Researcher: The target is a prebacteriocin from Lacticaseibacillus, possibly just one domain of it, and the binder is a 93-residue minibinder.

Target sequence: MTDKRETLMSMLSKAYANPTIKAEPALRALIETNAKKVDEGDDDKAYVTAVTQLSHDISKYYLIHHAVPEELVAVFNYIKKDVPAADIDAAHYRAQALAAGLIAIPIVWGH

Starting binder: SRELIEEIEELYEELKRLFKRLSKYLLKDKRRSEFLDKMMELDTEFRNAKSEDEYKSVRVLFKLLLYQMRDALRELESGGADGDDRDRERDRR

Co-folded model of the target and the binder:
């Protein structure tokens, strides 16, 4: 069924409850906006669209802030298997994931 | 829309049921009043919502809180050390 949707909502709820995340307007809005999109859709196509946007928003947050809270790293890793490779700038997406430690590779000092 | 409003009302009833169950475990825990305050805040936002988009925003906030309360209940019922063992054996009924 849509167990993936329920699991994702649970993970977003956990992130939303984190006081550090809640205190930062950008992170709070990221979670609220994307949870709303996940919640609004009820079929597989809507789910794929929502997680594609969520993955993009997390990557964009990392690009700007050079850090991603642990709870959102978990979300990213959960949804990336459902994001079509053809719908993303794979080089940009992957470079950001590597720098954030979302994909295993040694990060040498360099910023 | 009437479906959205009815759905939010059902979510609120479920939150109230979860709160009742949680309250037994959280008698001396500040999380009890925190959950109650969050529920009251969401009820206020629900009463103030006017557009379909606003109702959809409220609905997701209710669901986020619902998952938080289910999580808390699951951990407390699965045998957390949250005081079931020592001082409150008499209160288990």
């Amino acid at each position: 069924m849509t167990d993936k949707r329920e699991t994702l909502m649970s993970m977003l709820s956990k992130a939303y409850a984190n006081p550090t995340i809640k205190a930062e307007p950008a992170l709070r809005a990221l979670i609220e906006t994307n949870a709303k999109k996940v919640d609004e859709g009820d079929d597989d196509k809507a789910y794929v669209t929502a997680v594609t946007q969520l993955s993009h928003d997390i990557s964009k947050y990392y690009l700007i802030h050079h850090a991603v809270p642990e709870e959102l790293v978990a979300v990213f890793n959960y949804i990336k298997k459902d994001v079509p490779a053809a719908d993303i700038d794979a080089a940009h997406y992957r470079a950001q994931a590597l720098a954030a430690g979302l994909i295993a590779i040694p990060i040498v000092w360099g910023h | 829309s009437r479906e959205l409003i009815e759905e939010i009302e059902e979510l609120y009833e479920e939150l109230k049921r979860l709160f009742k169950r949680l309250s037994k475990y959280l008698l001396k825990d500040k999380r009890r009043s925190e959950f109650l305050d969050k529920m009251m805040e969401l009820d206020t936002e629900f009463r103030n919502a006017k557009s379909e988009d606003e109702y959809k925003s409220v609905r997701v906030l209710f669901k986020l809180l619902l998952y938080q309360m289910r999580d808390a209940l699951r951990e407390l019922e699965s045998g957390g050390a949250d005081g079931d063992d020592r001082d409150r054996e008499r209160d288990r009924r």

Where is the site?

Modeller: It lies on the target's helices, from E6, M9, S10, S13, Y16 and A17 across to E32, A35, K36, D39 and E40. The binder meets it mainly with its third helix. All structures and binding outcomes here are computed, not measured. Each candidate is compared with the parent, the best design so far.

Researcher: Up, down or flat: binding after L61->M and L64->Y in the binder?

Modeller: Down, sharply, in the prediction. The parent's L61 rests on target Y16 and E32, and L64 sits against target S13, Y16 and A35. The candidate has no reliable pose. Tyrosine may crowd the space at 64, but its effect can't be separated from methionine's.

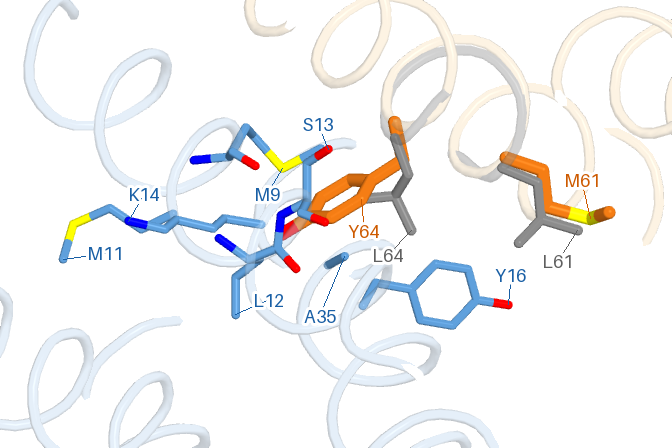
L64->Y and L61->M overlaid on the parent's pose near target S13, Y16 and A35, with old side chains gray, new ones orange and target residues blue. In every panel, a dashed line is a polar contact in that particular model; some don't hold up in repeat predictions, and the text doesn't count them.

Researcher: Do K56->L and S57->G improve binding, or are they a liability?

Modeller: They're a serious predicted liability. L56 still lies against target E40, but G57 lacks the hydroxyl of serine and hardly reaches target K36. Hydrogen bonds to K36 disappear from both position 57 and binder D53. Glycine may also loosen the helix.

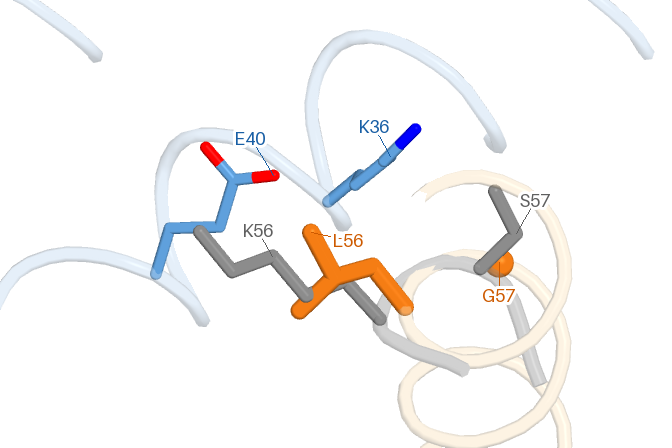
K56->L and S57->G beside target K36 and E40.

Researcher: Would ordering K56->E with Q68->A give me a better binder?

Modeller: No, a much worse one, the model predicts. It can't place this candidate with confidence. Glutamate at 56 could repel target E40, while alanine shortens a residue that touches target A17 and makes a backbone hydrogen bond with S13.

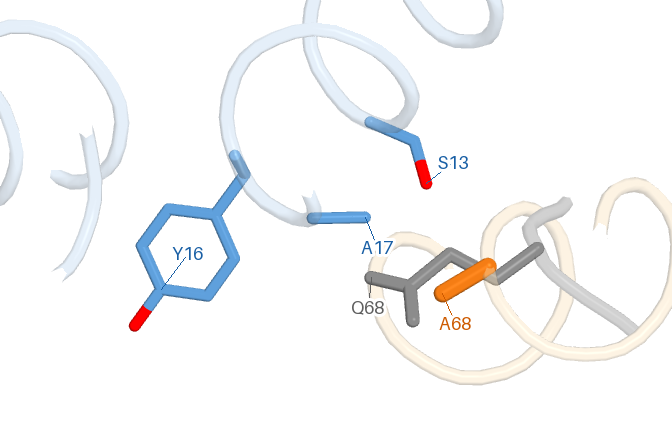
Q68->A near target S13, Y16 and A17.

Researcher: Is the variant with K63->N and R70->N a poorer binder than the parent?

Modeller: Yes, far poorer by prediction, with no dependable pose. K63 forms a salt bridge with target D39, which neutral asparagine cannot do. R70 has no steady target contact, so I suspect the lost bridge, though the two aren't tested apart.

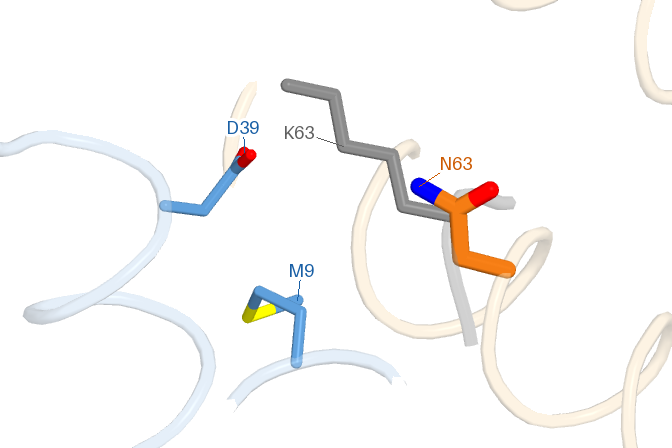
K63->N near target M9 and D39.

Researcher: I'm deciding whether to order L61->I with R70->Y. Does it bind better or worse?

Modeller: Worse; predicted binding drops. I61 keeps target E32 but loses Y16, and binder Y67 loses target E6. Position 70 makes no lasting contact either way. Isoleucine branches nearer the backbone than leucine, which may alter how the helix sits.

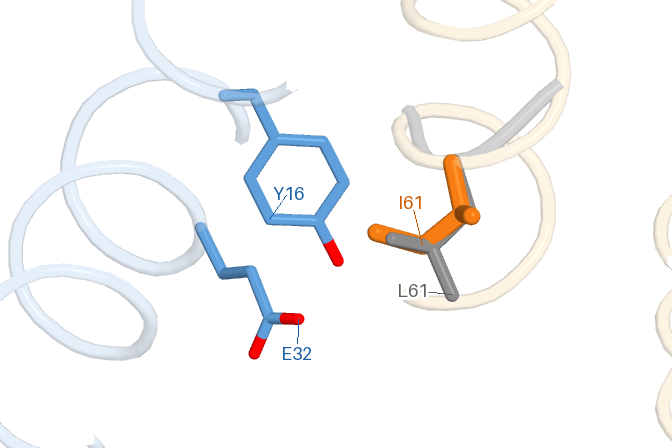
L61->I beside target Y16 and E32.

Researcher: Suppose someone swaps in R59->Q and L64->I. Is that an upgrade?

Modeller: No, a steep predicted downgrade, and the pose becomes uncertain. Glutamine lacks the charge for R59's salt bridge to target D39. Isoleucine reshapes the side chain lying against target S13, Y16 and A35. Either could be responsible.

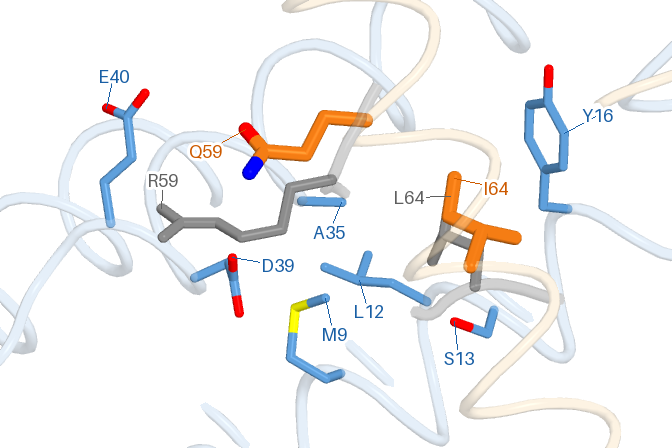
L64->I and R59->Q near target S13, Y16, A35 and D39.

Researcher: Does binding go up, down or stay flat after K56->A and S78->T?

Modeller: Down, in the model. K56 lies against target E40, whereas A56 only grazes K36 and E40. Losing that packing, and a positive charge near an acid, may be the cost. Neither residue at 78 steadily touches the target.

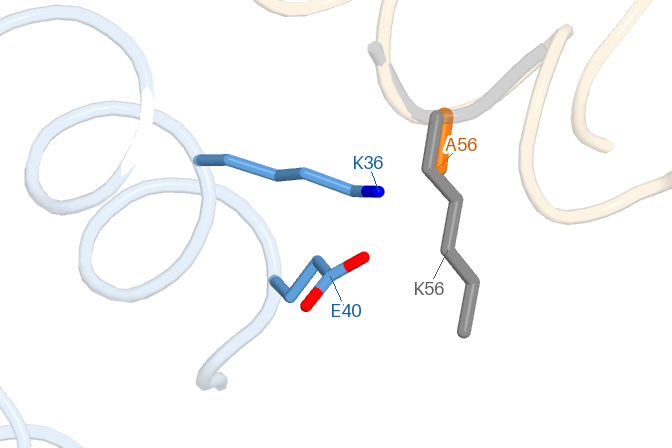
K56->A beside target K36 and E40.

Researcher: Are D53->K and L64->N an improvement or a liability?

Modeller: A major liability, as computed, leaving no trustworthy pose. Lysine at 53 replaces a salt bridge to target K36 with a like charge, although it might suit nearby E40. Asparagine puts a polar amide where leucine meets target Y16 and A35.

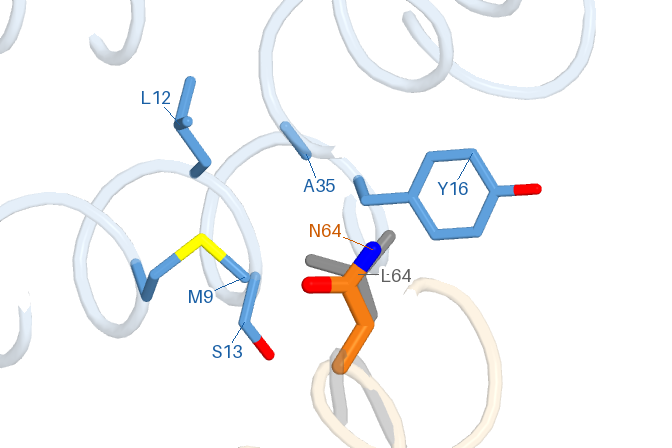
L64->N overlaid on the parent's pose near target S13, Y16 and A35.

Researcher: Would I get a better binder by ordering L61->F with Q68->R?

Modeller: No, the prediction is a far worse binder. R68 preserves glutamine's contacts with target S13 and A17, and F61 keeps target E32 while losing Y16. That modest change doesn't explain so large a fall.

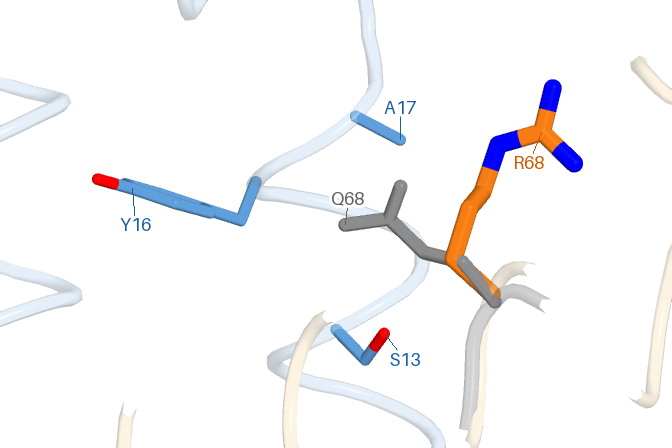
Q68->R near target S13, Y16 and A17.

Researcher: Do V60->D and Q68->Y make a poorer binder than the parent?

Modeller: Yes, a much poorer one in the model, which finds no convincing pose. V60 nestles against target A35, K36 and D39, so aspartate would put a partly buried charge beside another acid. Tyrosine may also be too bulky next to target A17.

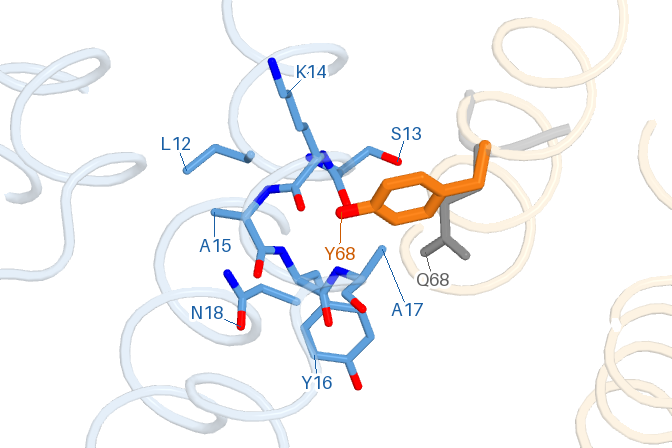
Q68->Y overlaid on the parent's pose near target S13, Y16 and A17.

Researcher: I'm considering ordering L61->F with R70->V. Better or worse?

Modeller: Worse; predicted binding falls a long way. Here F61 touches both target Y16 and E32, as leucine does, and position 70 still has no stable partner. Binder Y67 loses target E6, but the contacts give little account of the drop. Touching Y16 evidently isn't enough.

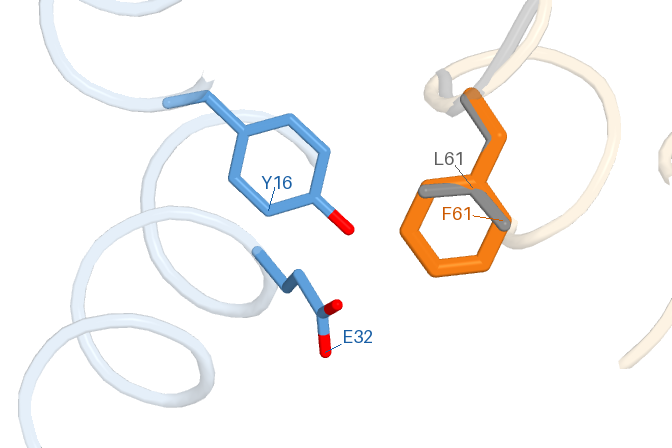
L61->F beside target Y16 and E32.

Researcher: Would swapping in V60->T and L61->I be an upgrade?

Modeller: No, a large downgrade in predicted binding. The more polar T60 trades target D39 for E32, and I61 just brushes target Y16 and E32. Binder D53 and S57 lose their hydrogen bonds to target K36, and K56 leaves target E40, suggesting the helix has shifted.

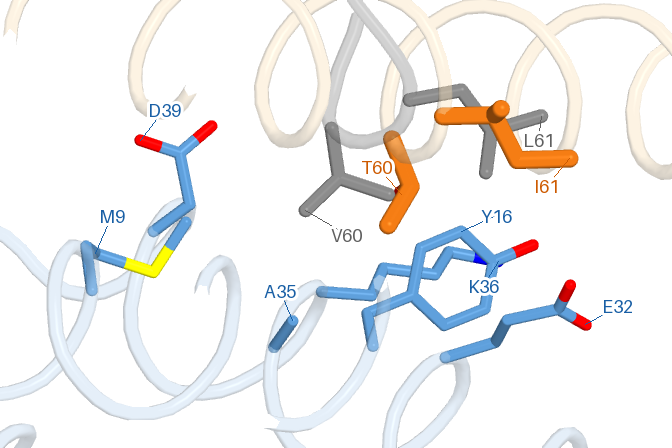
V60->T and L61->I near target Y16, E32, A35, K36 and D39.

Researcher: Up, down or flat after D53->Y and K56->E?

Modeller: Far down, by prediction, with no settled pose. Tyrosine cannot keep D53's salt bridge to target K36, and glutamate brings negative charge toward target E40. Both plausibly spoil the charge pairing at this end.

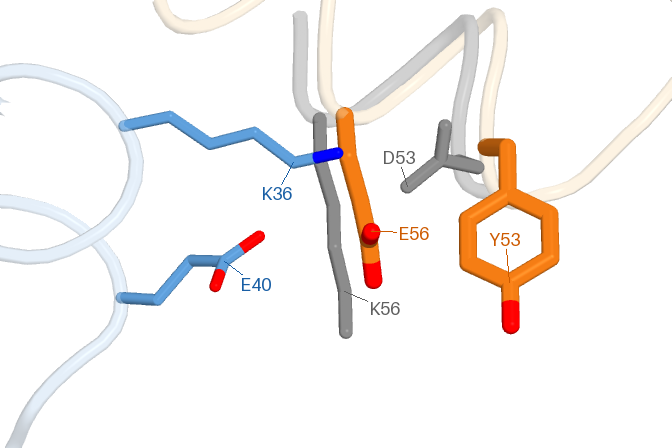
K56->E and D53->Y beside target K36 and E40.

Researcher: Do Y67->F and Q68->H help binding, or are they a liability?

Modeller: They improve predicted binding, so this candidate becomes the parent. F67 keeps the ring against target E6, M9 and S10 but no longer touches S13. H68 retains the backbone hydrogen bond with target S13 and the contact with A17. Shedding the hydroxyl may suit the surface around M9, though histidine could equally supply the gain.

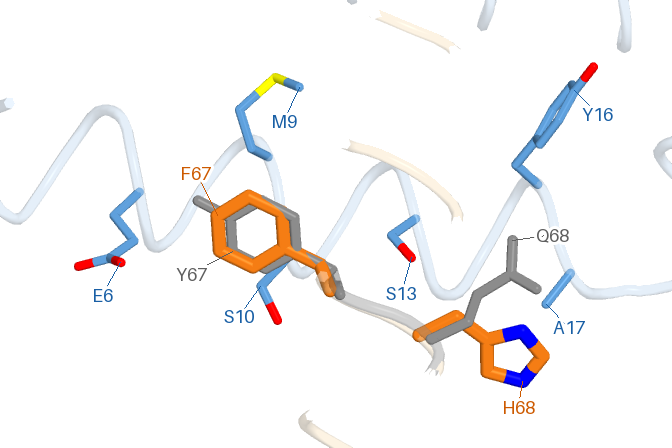
Y67->F and Q68->H near target E6, M9, S10, S13 and A17.

Researcher: Would ordering L61->F with F67->G give me a better binder than this new parent?

Modeller: No, it's expected to be much worse, and no pose is reliable. Glycine removes the ring covering target E6, M9 and S10. F61 also appears in earlier losing candidates, so it may share the blame.

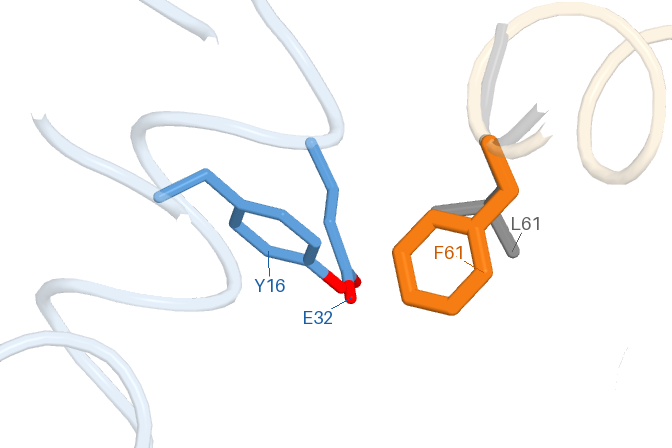
L61->F overlaid on the parent's pose beside target Y16 and E32.

Researcher: Is the variant with R59->H and F67->Y a poorer binder?

Modeller: Yes, far poorer as modelled, with no assured placement. Histidine is shorter and mostly neutral, so it is unlikely to keep R59's salt bridge to target D39. The starting design has a defined pose with tyrosine at 67, which makes position 59 the likelier cause.

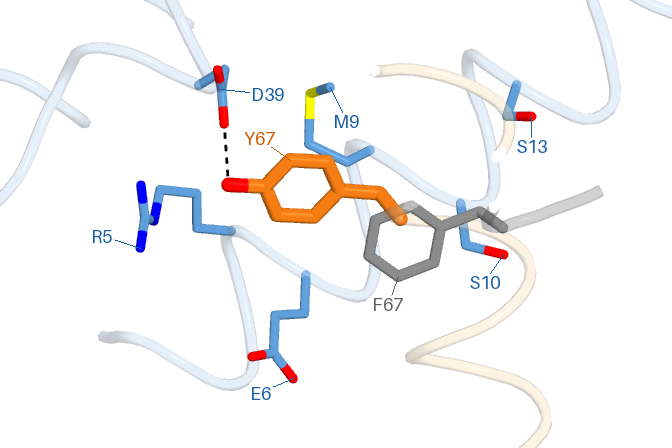
F67->Y near target E6, M9, S10 and S13.

Researcher: If I order K38->W with F67->N, does it bind better or worse?

Modeller: Worse; computed binding drops heavily. W38, on the binder's second helix, reaches target Y16 and A17, where lysine has no steady contact. But N67 only skims target M9, S10 and S13, and binder K56 loses target E40. The added packing apparently cannot replace the ring at 67.

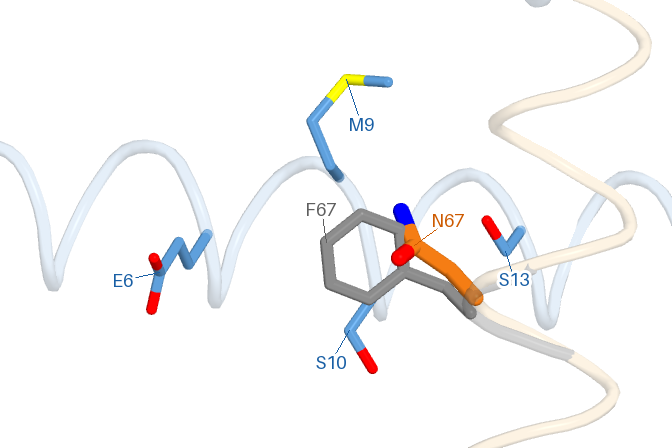
F67->N near target E6, M9, S10 and S13.

Researcher: Suppose someone swaps in K56->A and V60->A. An upgrade?

Modeller: Yes, a predicted upgrade, and both substitutions carry forward. A60 keeps target A35 and K36 while giving up D39, and binder S57 loses its hydrogen bond to K36. A56 now packs against target K36 and E40, which it only grazes in the earlier candidate with V60. Perhaps a smaller residue at 60 lets the helix settle closer, though A60 is never tested alone.

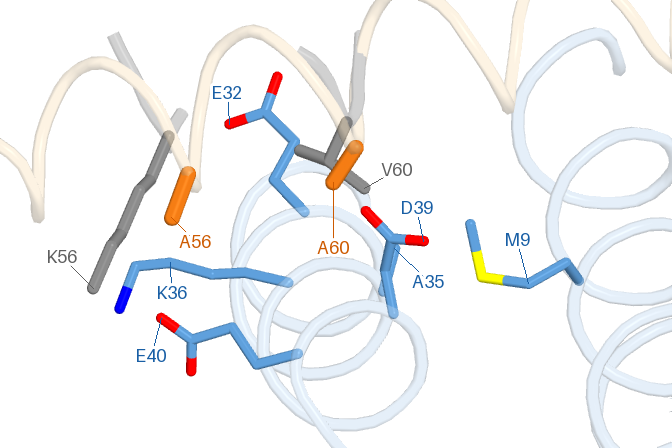
V60->A and K56->A near target A35, K36, D39 and E40.

Researcher: Which design is best overall?

Modeller: That last candidate, carrying K56->A, V60->A, Y67->F and Q68->H. It has a confidently modelled interface and far better predicted binding than the start.

Final binder: SRELIEEIEELYEELKRLFKRLSKYLLKDKRRSEFLDKMMELDTEFRNAKSEDEYASVRALFKLLLFHMRDALRELESGGADGDDRDRERDRR

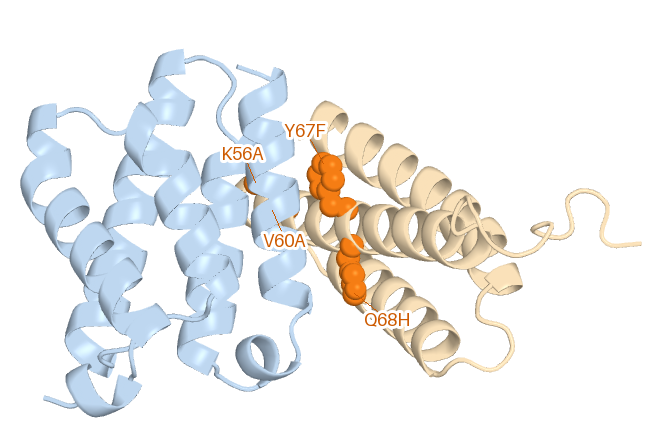
The final complex, with the target pale blue, the binder pale orange and side chains that differ from the start as orange spheres.

Researcher: So what does this target want from a binder?

Modeller: The predictions favor a helix with nonpolar packing flanked by matched charges. Keep binder L64 against target L12, S13, Y16 and A35, and L61 beside target E32. Every candidate replacing either leucine fares worse, even with isoleucine. Position 67 suits an aromatic ring over target M9, with the best results from phenylalanine paired with H68 by target S13 and A17.

For charge, keep binder D53 facing target K36, and R59 and K63 facing target D39. Small alanines at 56 and 60 do well together, though A56 loses ground in the candidate that keeps V60.

The predictions argue against acids at 56 or 60, glycine at 57 or 67, polar or bulky replacements at 64, and giving up the salt bridges. Since every candidate changes two residues, each single-position preference remains an inference.